A lone histidine sat among the charged and hydrophobic side chains of the site where an antibody Fv met its target, a four-helix bundle protein.

Target: MPAVRSYRDLKVWQHAMDLTVVVYELTRSFPRDEQYGLTSQVRRSVVSVAANIAEGYGRSTKPAYLNFLRIAQGSLKETETHLILASRLSNCDEAVVTELLSQTDERGRMLRGLIVSLEAHTSH

Starting Fv: VH: QVQLVQSGAEVKKPGASVKVSCKAFGYTYTGLRAHWVRQAPGQGLEWVGWIIPGSGITNYAQKFQGRVTMTRDTSISTAYMELSRLRSDDTAVYYCARPRPFSDNAAIWGQGTMVTVSS VL: DIQMTQSPSSVSASVGDRVTIACRASESIDGFLNWYQQRPGKAPQLLIYAADKLQSGVPSRFSGSGSGTDFTLTINSLQPEDFATYYCQQYYDSDSTFGGGTKLEIK

The two are predicted to dock like this:
Amino acid sequence: MPAVRSYRDLKVWQHAMDLTVVVYELTRSFPRDEQYGLTSQVRRSVVSVAANIAEGYGRSTKPAYLNFLRIAQGSLKETETHLILASRLSNCDEAVVTELLSQTDERGRMLRGLIVSLEAHTSH
Amino acid sequence: QVQLVQSGAEVKKPGASVKVSCKAFGYTYTGLRAHWVRQAPGQGLEWVGWIIPGSGITNYAQKFQGRVTMTRDTSISTAYMELSRLRSDDTAVYYCARPRPFSDNAAIWGQGTMVTVSS
Amino acid sequence: DIQMTQSPSSVSASVGDRVTIACRASESIDGFLNWYQQRPGKAPQLLIYAADKLQSGVPSRFSGSGSGTDFTLTINSLQPEDFATYYCQQYYDSDSTFGGGTKLEIK
């Protein structure tokens, strides 16, 4: 049974990719005048979550890995902010954004768990 | 308003194959997983696998690896599950399930397809 | 595969009672857990997602809690329509799995 030993085996990466698909599907319905505004901004931030996880995994040291995981956390919070704005600007239903924020919260907890686990095995 | 409609009940002999279809209405997303779940009479729910309709990527429960094939036709918004070399213990209701739009939970279920395997 | 163990396998309770149903994962699934209700002859219906989030249209007497490996579904003030079988499901792993179910019988 072959195993792919890469960032693509990481559960947090896989779930970040799933979130990215959902955000892209949501933002297809945003007004066209947001094409280069909020639509562009939220798509960039959500893509960066998975991208920074993959980048960190490829680094040779644990501190470098942790640094990119923390950048992924920031990108996730940026995504949350853009989704909240989308709701307040009436670009999408508040109920839809509430459900998406539960998804970002799930990924945020997973990311934090990974970071805490790596920090517990690092003596400074 | 999203609805999943499955093909009708099937009666098969041991050794045959069955192919169940699941057509989605009001659901255009192809990047999310379409799940198949079965339930033998009086038994619990058993996950069979999923397919991502847009890419055709599949993932099957180990128990069904080598006997199940999941496919799709995105032009008619339909997913398929085929189970081969049927045994009597494959008798079950087979459900398809998909997440709600903009979600990754399996909230939308088809009505189920009874597959009976008997000699 | 991540195994999901539900307990009890059945429970009898009276209308108005508070009922709790447990689900234990063989390894951490963080909060990636669904709860379903299935009435006889019907497809399952999602009650709770993300361990503690109530699905739209589900009465507030249902609640979920837990993270990691130990999860509970709670029904406050049990109603006659709550007679059903309840299943947990993990979606942390690509190979999703269900618990064995808990049959709730109304006295």
């Amino acid at each position: 049974m072959p195993a792919v030993r890469s960032y693509r085996d990481l559960k947090v990466w896989q779930h970040a990719m799933d979130l990215t698909v959902v955000v892209y599907e949501l933002t297809r319905s945003f007004p066209r005048d947001e094409q280069y505004g909020l639509t562009s901004q939220v798509r960039r931030s959500v893509v960066s979550v998975a991208a920074n996880i993959a980048e960190g995994y490829g680094r040779s040291t644990k501190p470098a890995y942790l640094n990119f995981l923390r950048i992924a956390q920031g990108s996730l919070k940026e995504t949350e902010t853009h989704l909240i704005l989308a709701s307040r600007l009436s670009n999408c239903d508040e109920a839809v954004v509430t459900e998406l924020l539960s998804q970002t919260d799930e990924r945020g907890r997973m990311l934090r768990g990974l970071i805490v686990s790596l920090e517990a095995h690092t003596s400074h | 308003q999203v609805q999943l409609v499955q093909s009708g009940a099937e009666v098969k002999k041991p050794g045959a194959s069955v192919k169940v279809s699941c057509k989605a209405f009001g659901y255009t997303y192809t990047g999310l997983r379409a799940h198949w779940v079965r339930q033998a009479p009086g038994q619990g729910l058993e996950w069979v696998g999923w397919i991502i309709p847009g890419s055709g990527i599949t993932n099957y429960a180990q128990k069904f690896q080598g006997r199940v094939t999941m496919t799709r036709d995105t032009s008619i918004s339909t997913a398929y599950m085929e189970l081969s070399r049927l045994r009597s213990d494959d008798t079950a209701v087979y459900y398809c399930a998909r997440p709600r739009p903009f979600s990754d939970n399996a909230a939308i279920w088809g009505q189920g397809t009874m597959v009976t395997v008997s000699s | 595969d991540i195994q999901m163990t539900q307990s009890p396998s059945s429970v009898s309770a009276s209308v108005g009672d508070r009922v709790t149903i447990a689900c234990r994962a063989s390894e951490s699934i963080d909060g990636f857990l669904n709860w379903y209700q299935q009435r006889p002859g019907k497809a399952p219906q999602l009650l709770i997602y993300a361990a503690d989030k109530l699905q739209s249209g589900v009465p507030s007497r249902f609640s979920g809690s837990g993270s990691g490996t130990d999860f509970t579904l709670t029904i406050n003030s049990l109603q006659p329509e709550d007679f059903a079988t309840y299943y947990c499901q993990q979606y942390y792993d690509s190979d999703s799995t269900f618990g064995g179910g808990t049959k709730l019988e109304i006295k």

Every structure and binding outcome here was predicted, and nothing was measured. Antibody residues are labelled heavy or light and numbered sequentially along each chain; the rest belong to the target. The parent is the best design so far.

## Candidate 1

Light Gly31Asn/Tyr92Gln badly underperformed the starting design in silico, yielding no reliable pose. Light Tyr92 had rested against Lys11 and Met110, so losing its ring may have mattered, although neither mutation was tested alone.

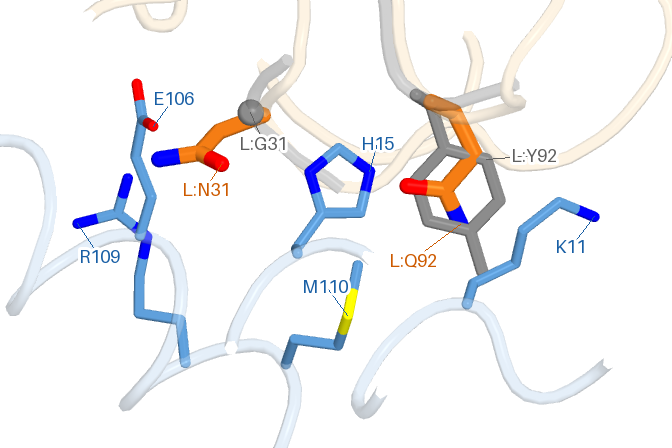
Light Gly31Asn/Tyr92Gln overlaid on the parent's pose near Lys11, His15 and Met110, with old side chains gray, new ones orange and target residues blue. In every panel, a dashed line is a polar contact in that particular model; a bond that most other predictions lack is treated as absent in the text.

## Candidate 2

Heavy Asp104Pro with light Gly31Arg/Ser94Arg was expected to reduce affinity. Proline traded a salt bridge to Arg107 for packing against Gln103. Light Arg31 brought a possibly repulsive charge beside Arg109, although light Asp30 gained a salt bridge there. Light Arg94 only grazed Gln14.

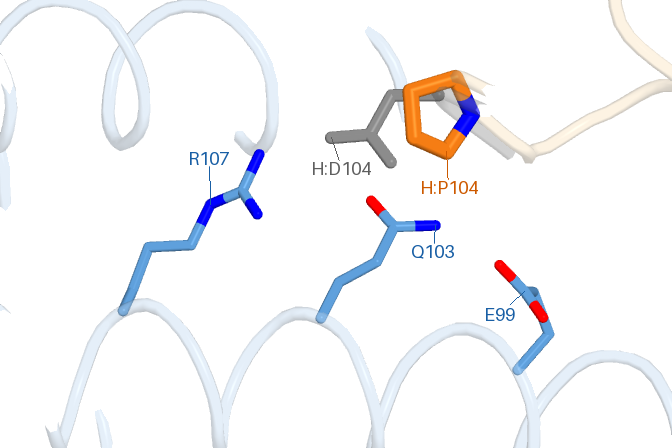
Heavy Asp104Pro beside Glu99, Gln103 and Arg107.

## Candidate 3

Heavy Ser103Asn with light Phe32Glu was predicted to destabilize the complex severely, and no dependable pose emerged. Heavy Ser103 had hydrogen-bonded to Glu99, while light Phe32 had lain against His15, Glu106 and Met110. A new carboxylate there may have repelled Glu106.

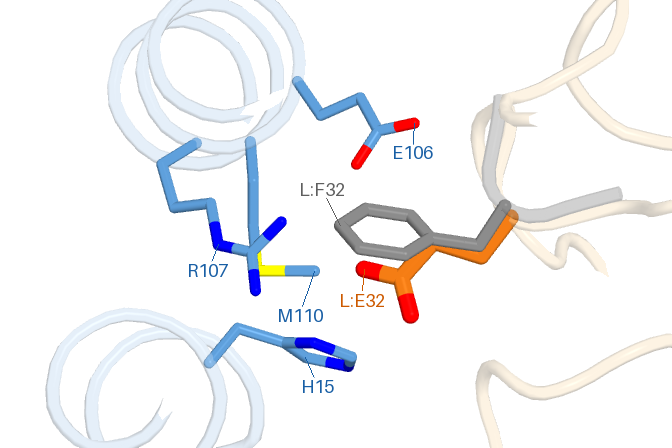
Light Phe32Glu on the parent's pose, near His15, Glu106 and Met110.

## Candidate 4

Heavy Ser55Asn/Asp104Trp with light Asp30Asn/Ser94Tyr outperformed the parent in silico and replaced it. Heavy Asp104 had paired with Arg107 but lain near the like-charged Glu106. Tryptophan instead spread across Leu19, Val22, Leu100, Gln103 and Arg107, a partly hydrophobic patch suited to a broad ring.

Light Tyr94 met Gln14, light Asn30 made only glancing contacts, and heavy Asn55 made no lasting ones. The added packing plausibly outweighed hydrogen bonds lost from heavy Phe102 and light Tyr91, but no single mutation could be credited.

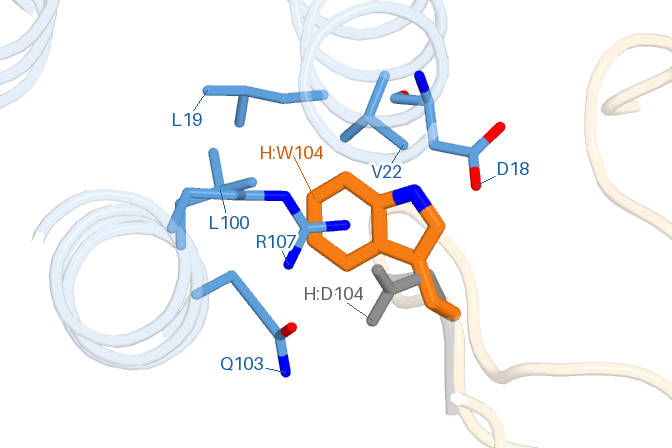
Heavy Asp104Trp among Leu19, Val22, Leu100, Gln103 and Arg107.

## Candidate 5

Heavy Asn105Thr with light Phe32Gly was expected to reduce affinity sharply. Threonine brushed Gln103, as asparagine had. Glycine made a backbone hydrogen bond to Glu106 but gave up the ring's packing against His15, Glu106 and Met110, the likelier cost in this setting.

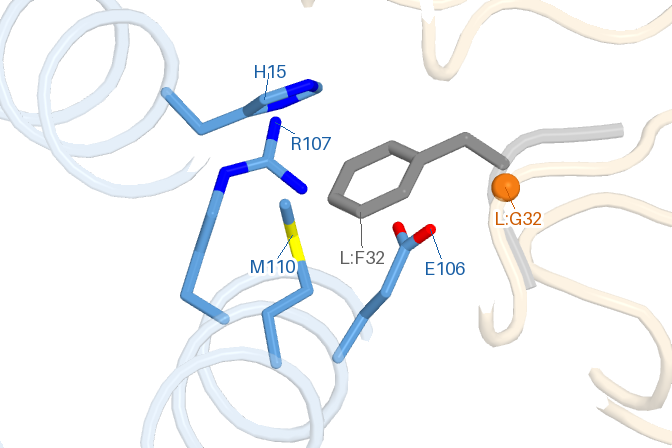
Light Phe32Gly beside His15, Glu106 and Met110.

## Candidate 6

Heavy Trp104His/Asn105Thr with light Phe32Trp/Tyr91Asn underperformed by a wide margin in silico. Without a trustworthy pose, the cause was unclear. Histidine may have covered the patch around Leu19 and Val22 poorly, being smaller and more polar than tryptophan.

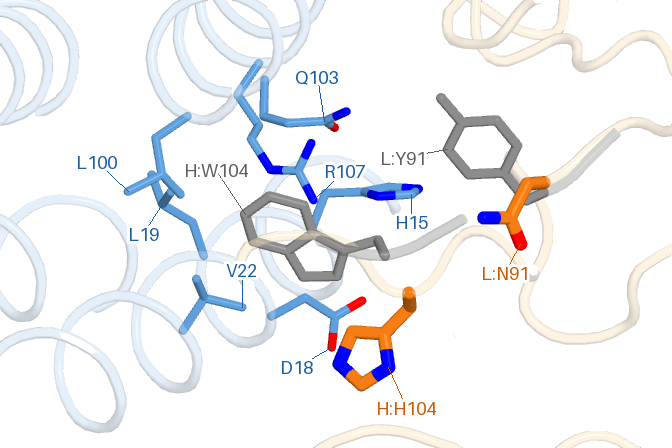
Heavy Trp104His and light Tyr91Asn on the parent's pose, near His15, Leu19, Val22 and Gln103.

## Candidate 7

Heavy Trp104Asp with light Gly31His roughly matched the parent in silico and was not kept. Aspartate surrendered the tryptophan's packing and sat near Asp18, but restored the Arg107 salt bridge. Light His31 packed against and hydrogen-bonded to Arg109, replacing a backbone bond to Glu106, and heavy Leu32 reached Val21. Gains and losses apparently balanced.

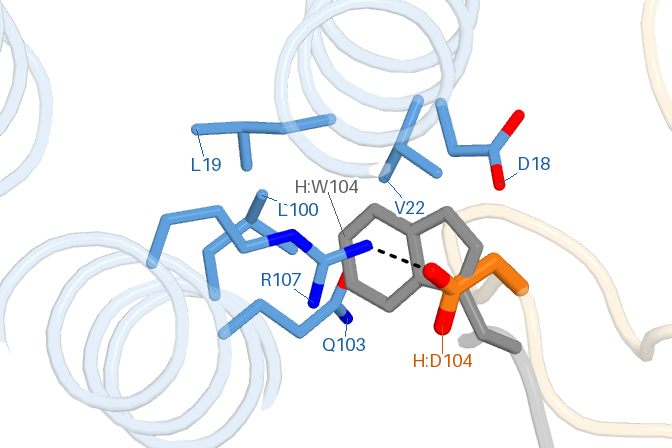
Heavy Trp104Asp near Asp18, Leu19, Val22 and Arg107.

## Candidate 8

Light Phe32Lys/Asp93Tyr was predicted to destabilize the complex greatly, leaving no credible pose. The pair removed both the ring against Met110 and the salt bridge to Lys11, and either loss could have contributed.

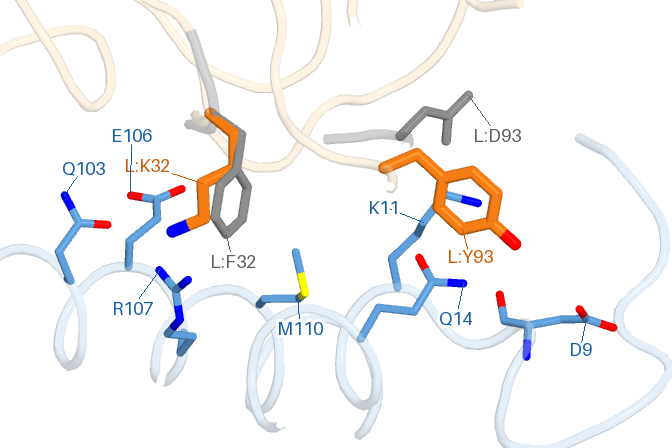
Light Phe32Lys/Asp93Tyr on the parent's pose, near Lys11, Glu106 and Met110.

## Candidate 9

Heavy Asn105Thr with light Phe32Gly/Ser96Trp was expected to enhance affinity greatly, and this candidate became the parent. Heavy Thr105 now hydrogen-bonded to Gln103, while light Gly32 scarcely reached Glu106. Heavy Tyr29 gained packing against Val22, and heavy Leu32 against Asp18 and Val21.

Only light Ser96Trp separated this design from candidate 5, so it accounted for the reversal in this background. Yet the tryptophan had no stable target contact, so its own contacts did not explain the gain. It may have reshaped or braced the loops.

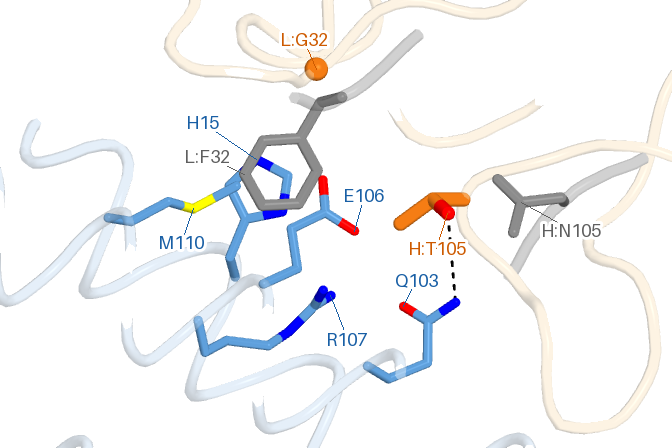
Light Phe32Gly and heavy Asn105Thr near His15, Gln103, Glu106 and Met110.

## Candidate 10

Heavy Ser103Gly/Trp104Asn with light Tyr91Phe underperformed markedly in silico. Asparagine merely skimmed the surface that tryptophan had covered. Removing the serine and tyrosine hydroxyls cost hydrogen bonds to Glu99 and Glu106, respectively, and heavy Thr105 lost its bond to Gln103. The damage was probably cumulative.

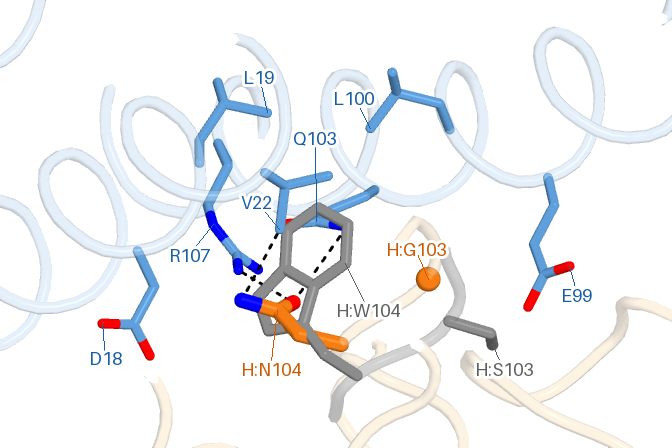
Heavy Ser103Gly/Trp104Asn near Asp18, Glu99, Gln103 and Arg107.

## Candidate 11

For heavy Trp104Phe with light Tyr94Ile, reduced affinity was expected. Phenylalanine kept much of the tryptophan's packing but no longer reached Asp18 or Leu100. Isoleucine still met Gln14 but lacked the tyrosine's hydrogen bonds to His15 and Asp18. Hydrophobicity alone seemed insufficient for this pair.

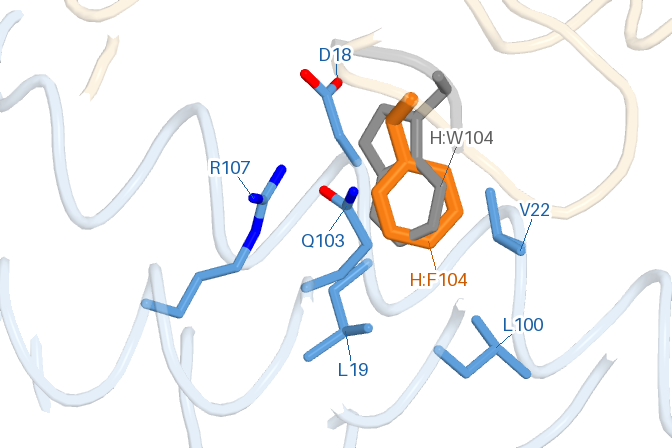
Heavy Trp104Phe among Asp18, Leu19, Val22 and Leu100.

## Candidate 12

Heavy Tyr27Lys with light Tyr49Lys was predicted to stabilize the complex, and both mutations were carried forward. Light Tyr49, a framework residue, had only brushed Glu99 and Ser102, whereas lysine formed a salt bridge with Glu99. That pairing was the likelier source of the gain, since heavy Tyr27Lys simply gave up a faint contact with Glu25.

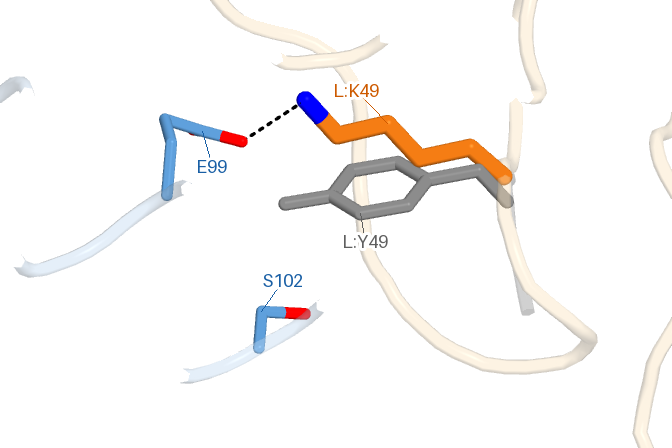
Light Tyr49Lys beside Glu99 and Ser102.

## Candidate 13

Heavy Tyr29Ser with light Tyr92Leu/Asp93Asn/Tyr94His drastically underperformed in silico and could not be placed reliably. The three tyrosines had covered Val22, Glu25, Lys11, Met110, Gln14 and His15, and the aspartate had paired with Lys11. Too many anchors were probably disturbed at once.

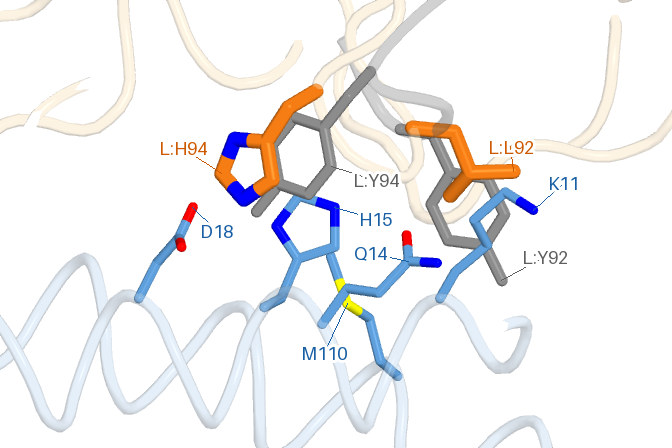
Light Tyr92Leu/Tyr94His on the parent's pose, near Lys11, His15, Asp18 and Met110.

## Candidate 14

Heavy Ser103Lys with light Tyr94Val was predicted to destabilize the complex. Lysine turned a marginal contact with Glu99 into a salt bridge. Valine, like isoleucine before it, retained Gln14 but lost the hydrogen bonds to His15 and Asp18, a loss that apparently outweighed the new charge pair.

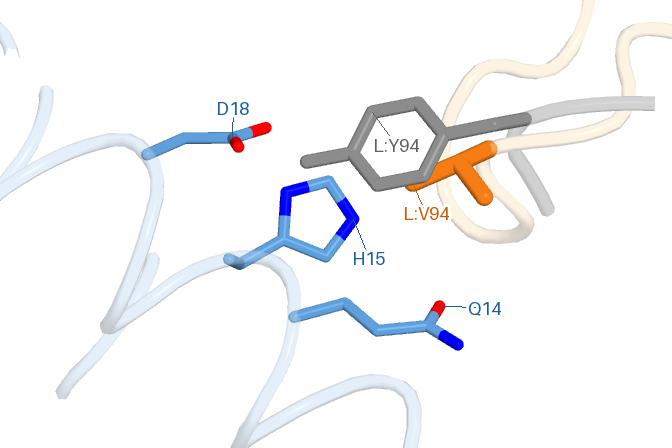
Light Tyr94Val beside Gln14, His15 and Asp18.

## Final design

Candidate 12 was the best overall and far outperformed the starting Fv in silico, with a confidently predicted interface. It carried heavy Tyr27Lys/Ser55Asn/Asp104Trp/Asn105Thr and light Asp30Asn/Phe32Gly/Tyr49Lys/Ser94Tyr/Ser96Trp.

Final Fv: VH: QVQLVQSGAEVKKPGASVKVSCKAFGKTYTGLRAHWVRQAPGQGLEWVGWIIPGNGITNYAQKFQGRVTMTRDTSISTAYMELSRLRSDDTAVYYCARPRPFSWTAAIWGQGTMVTVSS VL: DIQMTQSPSSVSASVGDRVTIACRASESINGGLNWYQQRPGKAPQLLIKAADKLQSGVPSRFSGSGSGTDFTLTINSLQPEDFATYYCQQYYDYDWTFGGGTKLEIK

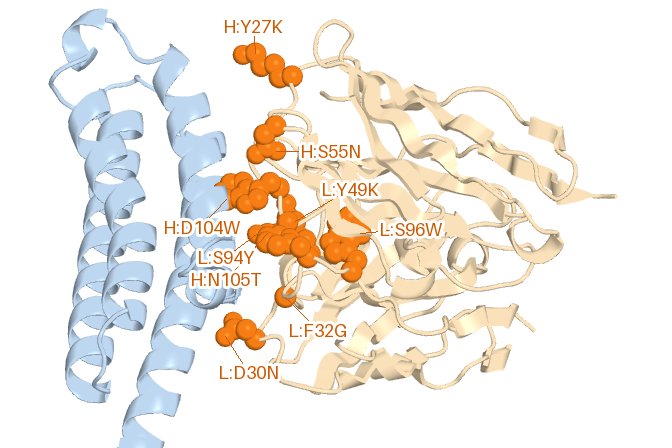
The final complex, with the target pale blue, the antibody pale orange and the mutated side chains as orange spheres.

## What the predictions favored

The predictions favored aromatic packing surrounded by matched charges. Tryptophan at heavy 104 covered Leu19, Val22 and Leu100, with heavy Tyr29, Leu32 and Phe102 packing nearby and light Tyr92 against Lys11 and Met110. Hydroxyl-bearing residues suited the polar spots: light Tyr94 at His15 and Asp18, light Tyr91 at Glu106, and heavy Thr105 at Gln103. Salt bridges joined heavy Arg33 to Asp18, light Asp93 to Lys11, and light Lys49 to Glu99.

The predictions disfavored combinations that replaced those light-chain tyrosines or light Asp93, put a charge at light 32, or set an arginine beside Arg109. Glycine at light 32 was favored only alongside light Trp96. Candidates with smaller residues in place of heavy Trp104 fell behind, except for aspartate accompanied by light His31, which drew about level.